# Designing a minibinder for ribulose-phosphate 3-epimerase

The target is ribulose-phosphate 3-epimerase from Mollicutes.

Target sequence: MKHNYQITPSIYCANTADLKTEIKKLMAAGITWIHFDVMDGHFVQNYALGPKELIDIKTMFPTLTIDVHVMANDLLNKVKLFTTGDYLTFHLQSVKSSAEMVTLIKEIKSYNLKVGIALDLADEINDIKPFLKDIDLITFMSIKPGFTGQSFDDSVWAKLAHIKTFHVQYPHLSFQIDGGVRWENLARLIRTGIDLIVVGSLLFSSDDYQAVMQKIALLN

Starting binder: SRFGNDADDPDERLFSKAILRALEAGLDIDEALRAYQRFKKSPDYNPDRSLEQNVADFMRFVRAR

Structure prediction before any mutation:
Amino acid sequence: MKHNYQITPSIYCANTADLKTEIKKLMAAGITWIHFDVMDGHFVQNYALGPKELIDIKTMFPTLTIDVHVMANDLLNKVKLFTTGDYLTFHLQSVKSSAEMVTLIKEIKSYNLKVGIALDLADEINDIKPFLKDIDLITFMSIKPGFTGQSFDDSVWAKLAHIKTFHVQYPHLSFQIDGGVRWENLARLIRTGIDLIVVGSLLFSSDDYQAVMQKIALLN
Amino acid sequence: SRFGNDADDPDERLFSKAILRALEAGLDIDEALRAYQRFKKSPDYNPDRSLEQNVADFMRFVRAR
């Protein structure tokens, strides 16, 4: 069977002063799914994009799939701000209790959103095992969240080694890798069976997104 | 478990731990919530019992259904 994966560019890494042009270039290169980063200045010491940008992008490009990666505290007050996306992903480390986890999952689903959970470097999939049948996406962080340009943390490879087994056990789940994706690790990432590969500088440091995507396709 | 620690409200502590145990036993979220609501209204629930006893009573209630 052919491995199917998608490249999901993090548009925070694009020229945010001209996202219309950036997204048109991405779509011309065959991109159908973008990764949308939200940072609250508290969970991480940075800011990224917000609800207004999400609404405007989805309105202008309604055919895109958008996964909204919420790096924020106080999640129950924020879910409704991001209902125009397709997936809403929150960090396990921002959840205080199983009661909050249940409430979050139900609320996200009530807006017809798919549910993602991001696992930081110190987190394990077993930490969320009771919830796996009720969610749609797992994002493995390969960096500390909140800043671009970090190197891929090699401790993550041990987590990714189980993805093919997870596909058999949980056929409804998708698996995403986020952080430090470079040419040096991309072929190995593809071989893990990962479904979604978040890219930043790998793509946005080039003037020619089609050429980058053609080069990635040679690794298949 | 990282999810079993609520500091303030005894009802929220029971809810959090009971729901987690039902999910671990194979219920989905909706099934666990329905079972918990029925348990809390049933004669099997005694609010004067310890957290551990009430969680055990809830799991007996779930298994009996």

Every structure and binding outcome described here is a computed prediction, not a measurement.

## Step 1

Q: The binder's S16, in helix 1, hydrogen-bonds to target S98 and the backbone of A99. Its loop residue G26 makes a backbone hydrogen bond to target K133. How does S16I+G26H fare?

A: It ranks far lower than the start, which remains the working design. No reliable binding arrangement emerges. Isoleucine lacks serine's hydroxyl and histidine restricts the loop more than glycine, so either could be responsible.

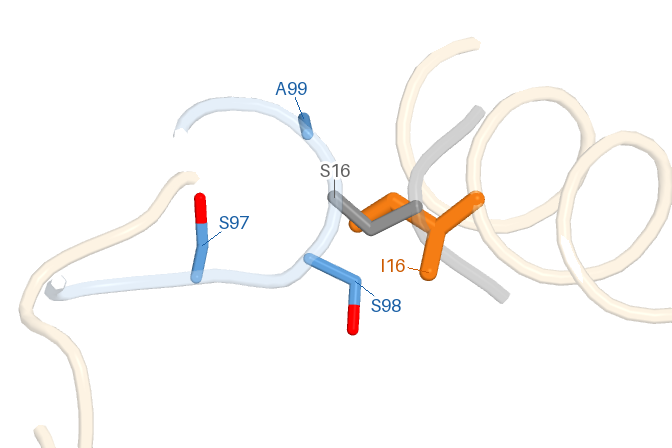
S16I near target S97, S98 and A99, with the old side chain in gray, the new in orange and target residues in blue. Throughout, dashed lines are the polar contacts of just the one model drawn; only those that persist from model to model count as bonds in the text.

## Step 2

Q: Binder L23 rests against target P130 and F131, and L27 grazes K133. In the binder's helix 2, D30 forms a salt bridge with target K106, while L33 meets V102 and K106. What follows from L23K+L27G+D30E+L33F?

A: Predicted binding is much weaker, and the set is dropped. The binder cannot be placed with confidence. Putting a charged lysine against nonpolar proline and phenylalanine is one plausible cause, though it is not tested alone.

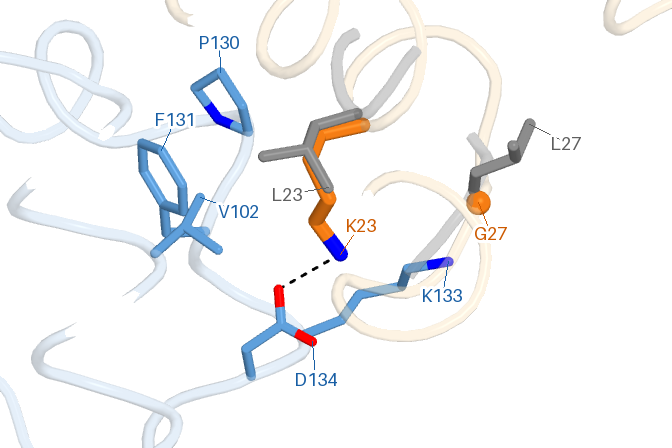
L23K and L27G beside target V102, P130, F131, K133 and D134.

## Step 3

Q: Binder F15 lies against target A99, and L33 against V102 and K106. Binder K17 only brushes target S98, as D28 does K133 and D134. Where does F15E+K17Y+D28S+L33G rank?

A: Lower, so the working design stands. The new contacts are uncertain. The loss may come from removing the large hydrophobic side chains at 15 and 33, and glycine could also loosen helix 2.

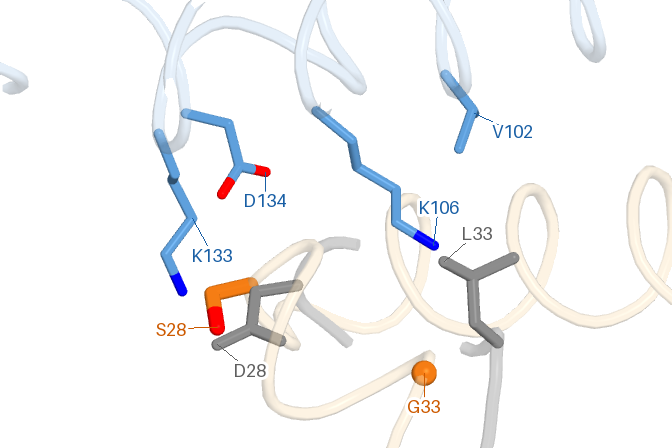
D28S and L33G with target V102, K106, K133 and D134.

## Step 4

Q: The binder's D30 pairs with the charge of target K106, and its L33 touches both that lysine and V102. What does D30W+L33M do?

A: The variant ranks far worse and is discarded, with no dependable model of the complex. Tryptophan cannot form the salt bridge, which seems a likelier cause than the milder exchange of leucine for methionine, but the effects are not separated.

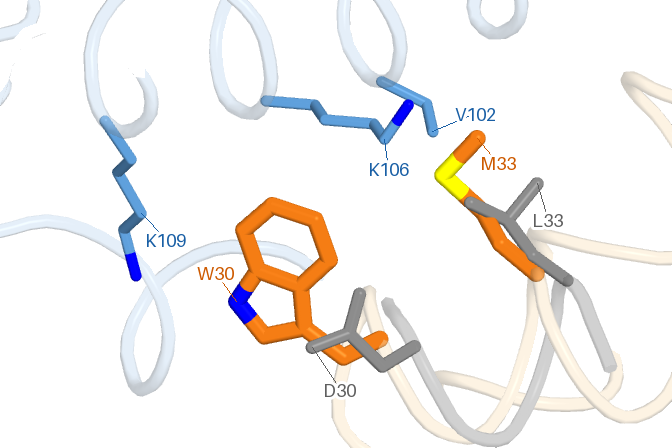
D30W and L33M near target V102, K106 and K109.

## Step 5

Q: F3, in the binder's opening loop, nestles among target L92, S97, S98, M101 and F131. Binder D30 still pairs with target K106. How does F3Q+D30Y compare?

A: Its predicted binding is far weaker, so nothing is carried forward. Its position on the target is unresolved. Losing a well-surrounded aromatic ring and a salt bridge together probably removes support from separate parts of the interface.

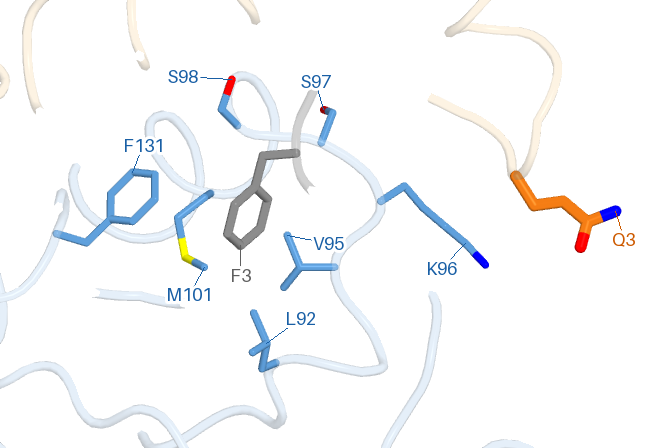
F3Q, overlaid on the earlier design's pose, among target L92, V95, K96, S97, S98, M101 and F131.

## Step 6

Q: The binder's loop residue N5 has no consistent target contact, and I19 in helix 1 just reaches target V102. What comes of N5D+I19M?

A: This pair ranks higher and gives the new working design. M19 now sits against target V102, while D5 has no regular partner and binder L20 loses touch with target F131. Methionine's longer, flexible chain may fill a gap that branched isoleucine leaves open, although D5 could contribute too.

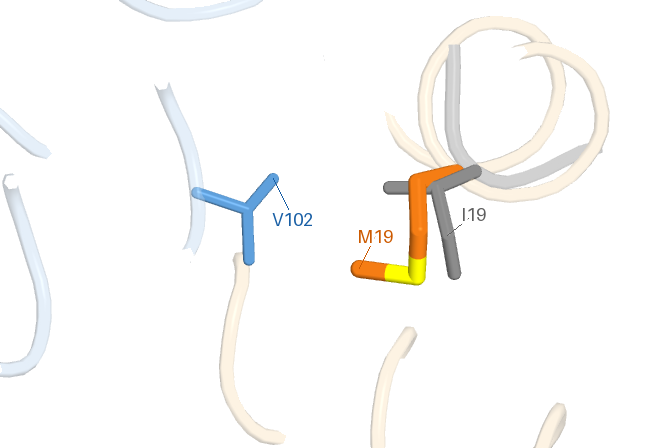
I19M next to target V102.

## Step 7

Q: Binder F15 touches target A99. I29, in the binder's helix 2, contacts target V102, I105, K106 and D134, and its backbone hydrogen-bonds to D134. What is the effect of F15K+I29V?

A: It ranks worse and is set aside. The binder is modelled in a different position, with K15 forming a salt bridge to target E184 and V29 against W183. A charge at 15 may suit the nonpolar surface at target A99 poorly, making the original site less attractive.

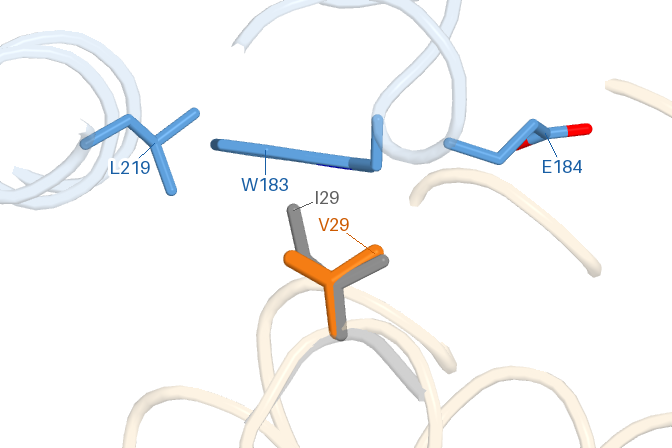
I29V, with the old binder overlaid on the variant's pose, near target W183, E184 and L219.

## Step 8

Q: Binder G4 has no lasting contact with the target, while I29 lies against target V102, I105, K106 and D134. How does G4K+I29V turn out?

A: Predicted binding is stronger, and both substitutions join the working design. The smaller V29 keeps target I105 and D134, including the backbone hydrogen bond, but gives up V102 and K106. K4 finds no steady partner, yet its neighbours gain: F3 reaches target V95 and K96, and D5 hydrogen-bonds to the backbone of S98. Replacing flexible glycine may settle this loop. The result also points to F15K as the likelier problem in step 7.

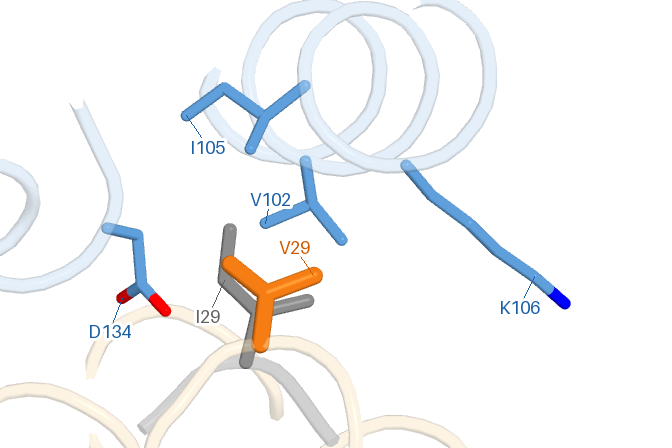
I29V with target V102, I105, K106 and D134.

## Step 9

Q: Binder R2 leans on target L92 and D127 and forms salt bridges with D123 and D127. Binder E12 skims target S97 and A99. What happens with R2L+E12V?

A: The ranking falls sharply, leaving the working design as it is. No convincing complex is predicted. Leucine offers nothing polar to the target's aspartates, and valine is a poorer helix former than glutamate, so both may cost something.

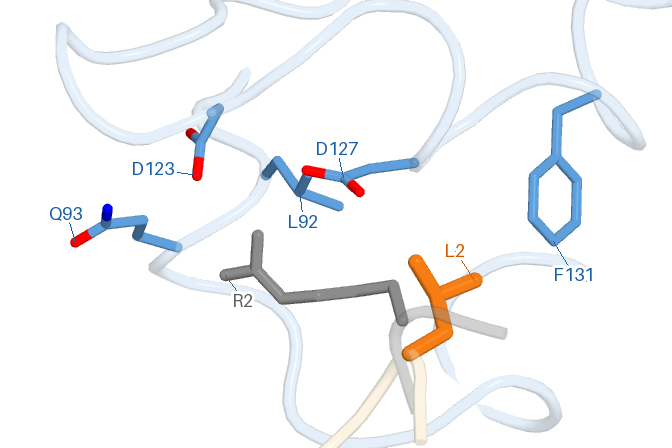
R2L near target L92, Q93, D123, D127 and F131.

## Step 10

Q: Binder F3 is now surrounded by target L92, V95, K96, S97, S98, M101 and F131, and binder L20 touches target P130. Where does F3Y+L20Y land?

A: It ranks far lower and is not kept. Y3 retains target L92, V95, S97 and M101 but loses K96, S98 and F131. Y20 touches target P130 and S98. Binder S16 gains a hydrogen bond to the S98 backbone, while D5 no longer rests against that serine. The pocket may lack room for an added hydroxyl, or the bulkier Y20 may crowd the loop.

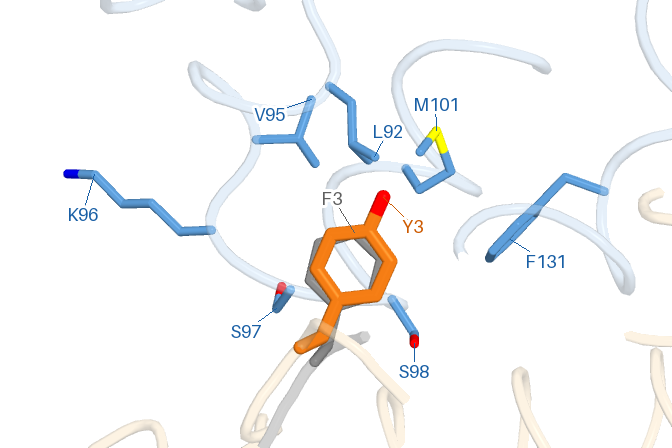
F3Y among target L92, V95, K96, S97, S98, M101 and F131.

## Step 11

Q: With binder F3 in the pocket around target L92, M101 and F131, and F15 on target A99, what does F3Q+F15L give?

A: Much weaker predicted binding, so the pair is rejected. The binder has no trustworthy placement. F3Q is shared with step 5, which suggests that a polar amide cannot stand in for the ring, although neither step isolates it.

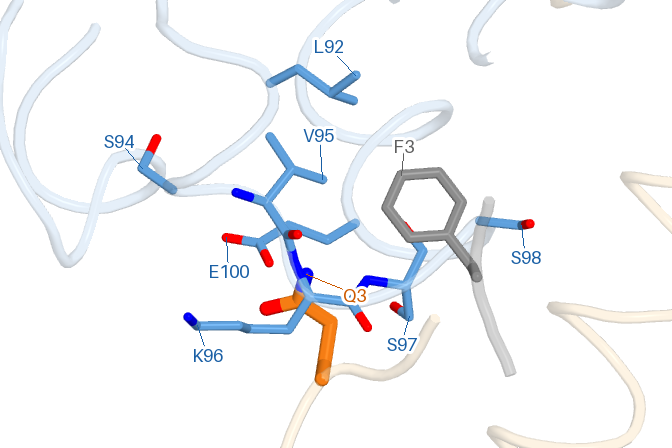
F3Q, overlaid on the earlier design's pose, with target L92, S94, V95, K96, S97, S98 and E100.

## Step 12

Q: Binder R2 touches target L92 and pairs with D123 and D127. Binder D28 sits near the like charge of target D134, while the binder's R49 (loop) and N54 (helix 3) make no persistent target contact. How does R2Y+D28S+R49K+N54Q fare?

A: It ranks better and becomes the working design. Y2 lies against target L92 and D127 without the salt bridges, and S28 lightly touches K133 and D134. Binder K49 and Q54 remain without steady partners. The aromatic ring may cover this surface well, and a neutral residue at 28 probably eases repulsion, but the credit cannot be divided.

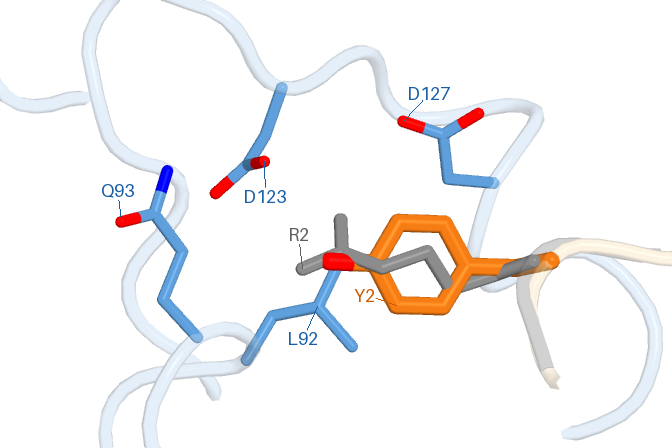
R2Y beside target L92, Q93, D123 and D127.

## Step 13

Q: Binder Y2 contacts target L92 and D127, D6 has no regular partner, and E12 grazes S97 and A99. Binder L23 covers target P130 and F131, with a backbone hydrogen bond to K133. What results from Y2R+D6N+E12K+L23P?

A: Predicted binding weakens, and the working design is retained. The binder is modelled elsewhere: N6 touches target Q6 and W33 and hydrogen-bonds to T32 and T65, K12 meets T32 and the T63 backbone, and P23 touches Q210. Binder R2 has no stable contact. Proline likely distorts helix 1 where it meets the original site, and new contacts elsewhere need not make up for that.

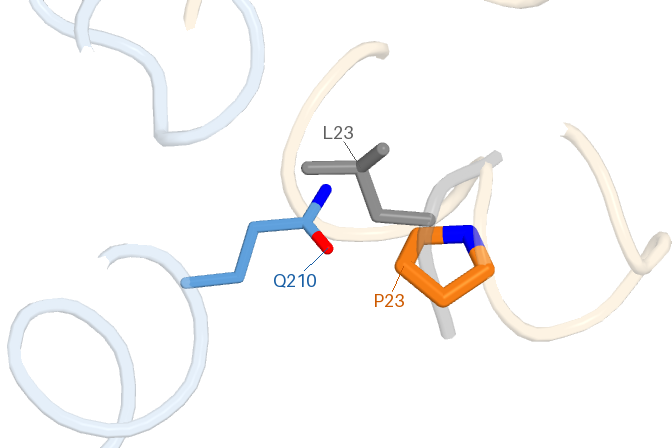
L23P, with the old binder overlaid on the variant's pose, near target Q210.

## Step 14

Q: Binder D5 sits against target S98 and hydrogen-bonds to its side chain and backbone. Binder G26 now only brushes target K133. What does D5Q+G26D do?

A: It ranks far worse and is dropped. Q5 merely grazes target S97 and D26 scarcely reaches K133, though binder Y2 gains a hydrogen bond to target D123. Losing the bonds to S98 is a likely cause. Glycine 26 is also replaced in step 1, so the loop may need its flexibility as well.

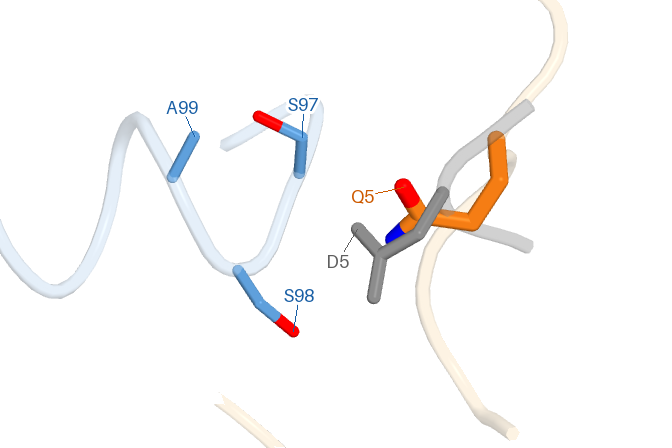
D5Q with target S97, S98 and A99.

## Step 15

Q: Binder E12 skims target S97 and A99, and F15 rests on A99. The backbone of binder L27 hydrogen-bonds to target K133, and S28 lightly touches K133 and D134. How does E12K+F15L+L27F+S28R compare?

A: Far lower in rank, it leaves the working design unchanged. R28 gains a salt bridge with target D134 and a hydrogen bond to the K133 backbone, but approaches the positive K109. L15 still touches target A99, and V29 regains V102. However, binder positions 23 and 27 lose their backbone bonds to K133. Those losses and the repulsion may outweigh the gains.

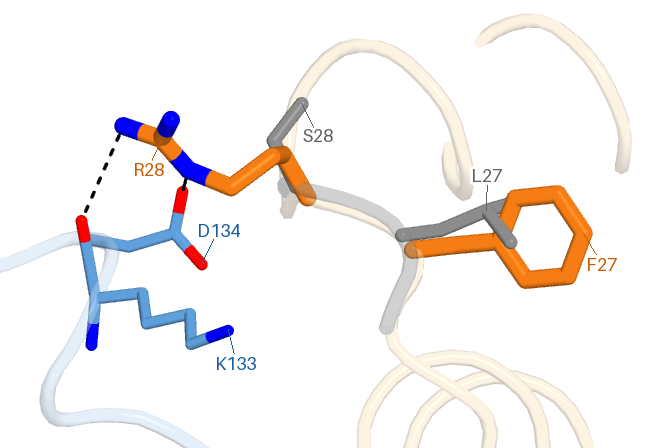
S28R and L27F beside target K133 and D134.

## Step 16

Q: Binder F3 occupies the pocket lined by target L92, V95 to S98, M101 and F131, while E12 just reaches S97 and A99. What is the outcome of F3H+E12I?

A: Predicted binding is much weaker, and neither substitution is kept. The new contacts cannot be assigned reliably. Histidine is aromatic but smaller and more polar than phenylalanine, so it may fill the pocket poorly. A branched residue at 12, as in step 9, could also hurt.

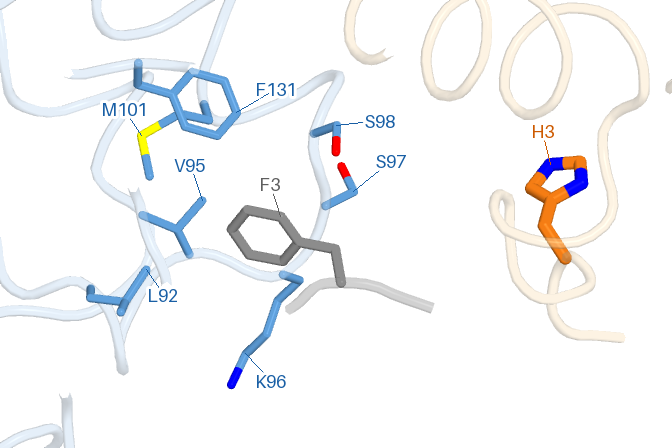
F3H, overlaid on the earlier design's pose, among target L92, V95, K96, S97, S98, M101 and F131.

## The final design and what the target favors

The best design comes from step 12 and carries R2Y+G4K+N5D+I19M+D28S+I29V+R49K+N54Q. It ranks far higher than the start, and its interface is predicted with confidence.

Final binder: SYFKDDADDPDERLFSKAMLRALEAGLSVDEALRAYQRFKKSPDYNPDKSLEQQVADFMRFVRAR

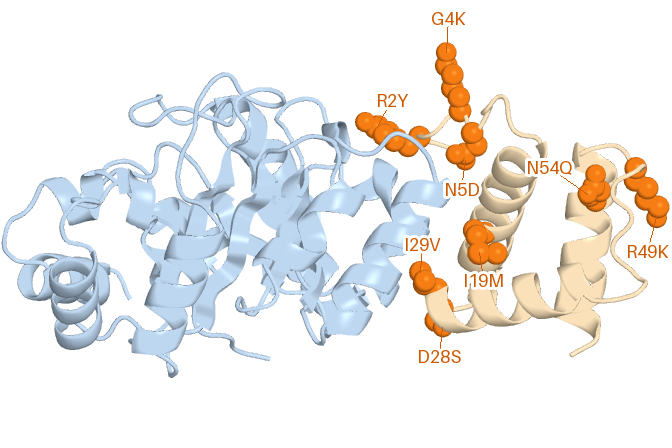
The whole final complex, with the target pale blue, the binder pale orange and side chains that differ from the start as orange spheres.

Because substitutions always come in groups, preferences at single positions are inferences. In the binder's opening loop, the predictions favor phenylalanine at 3 for the pocket around target L92, M101 and F131, and aspartate at 5 to hydrogen-bond with target S98. At 2, tyrosine suits target L92 and D127, and salt bridges appear dispensable.

Along the helices, they favor hydrophobic side chains: binder F15 on target A99, M19 and L33 on V102, L20 on P130, L23 on P130 and F131, and V29 on I105. Polar support comes from binder S16 at the target's A99 backbone and D30 at K106. In the connecting loop, glycine at 26 and a small neutral residue at 28 seem to suit the nearby backbone bonds to target K133 and D134.

The predictions disfavor designs with more polar residues at 3, charges at 15 or 23, proline or glycine at helical contact positions, or aromatic residues in place of D30.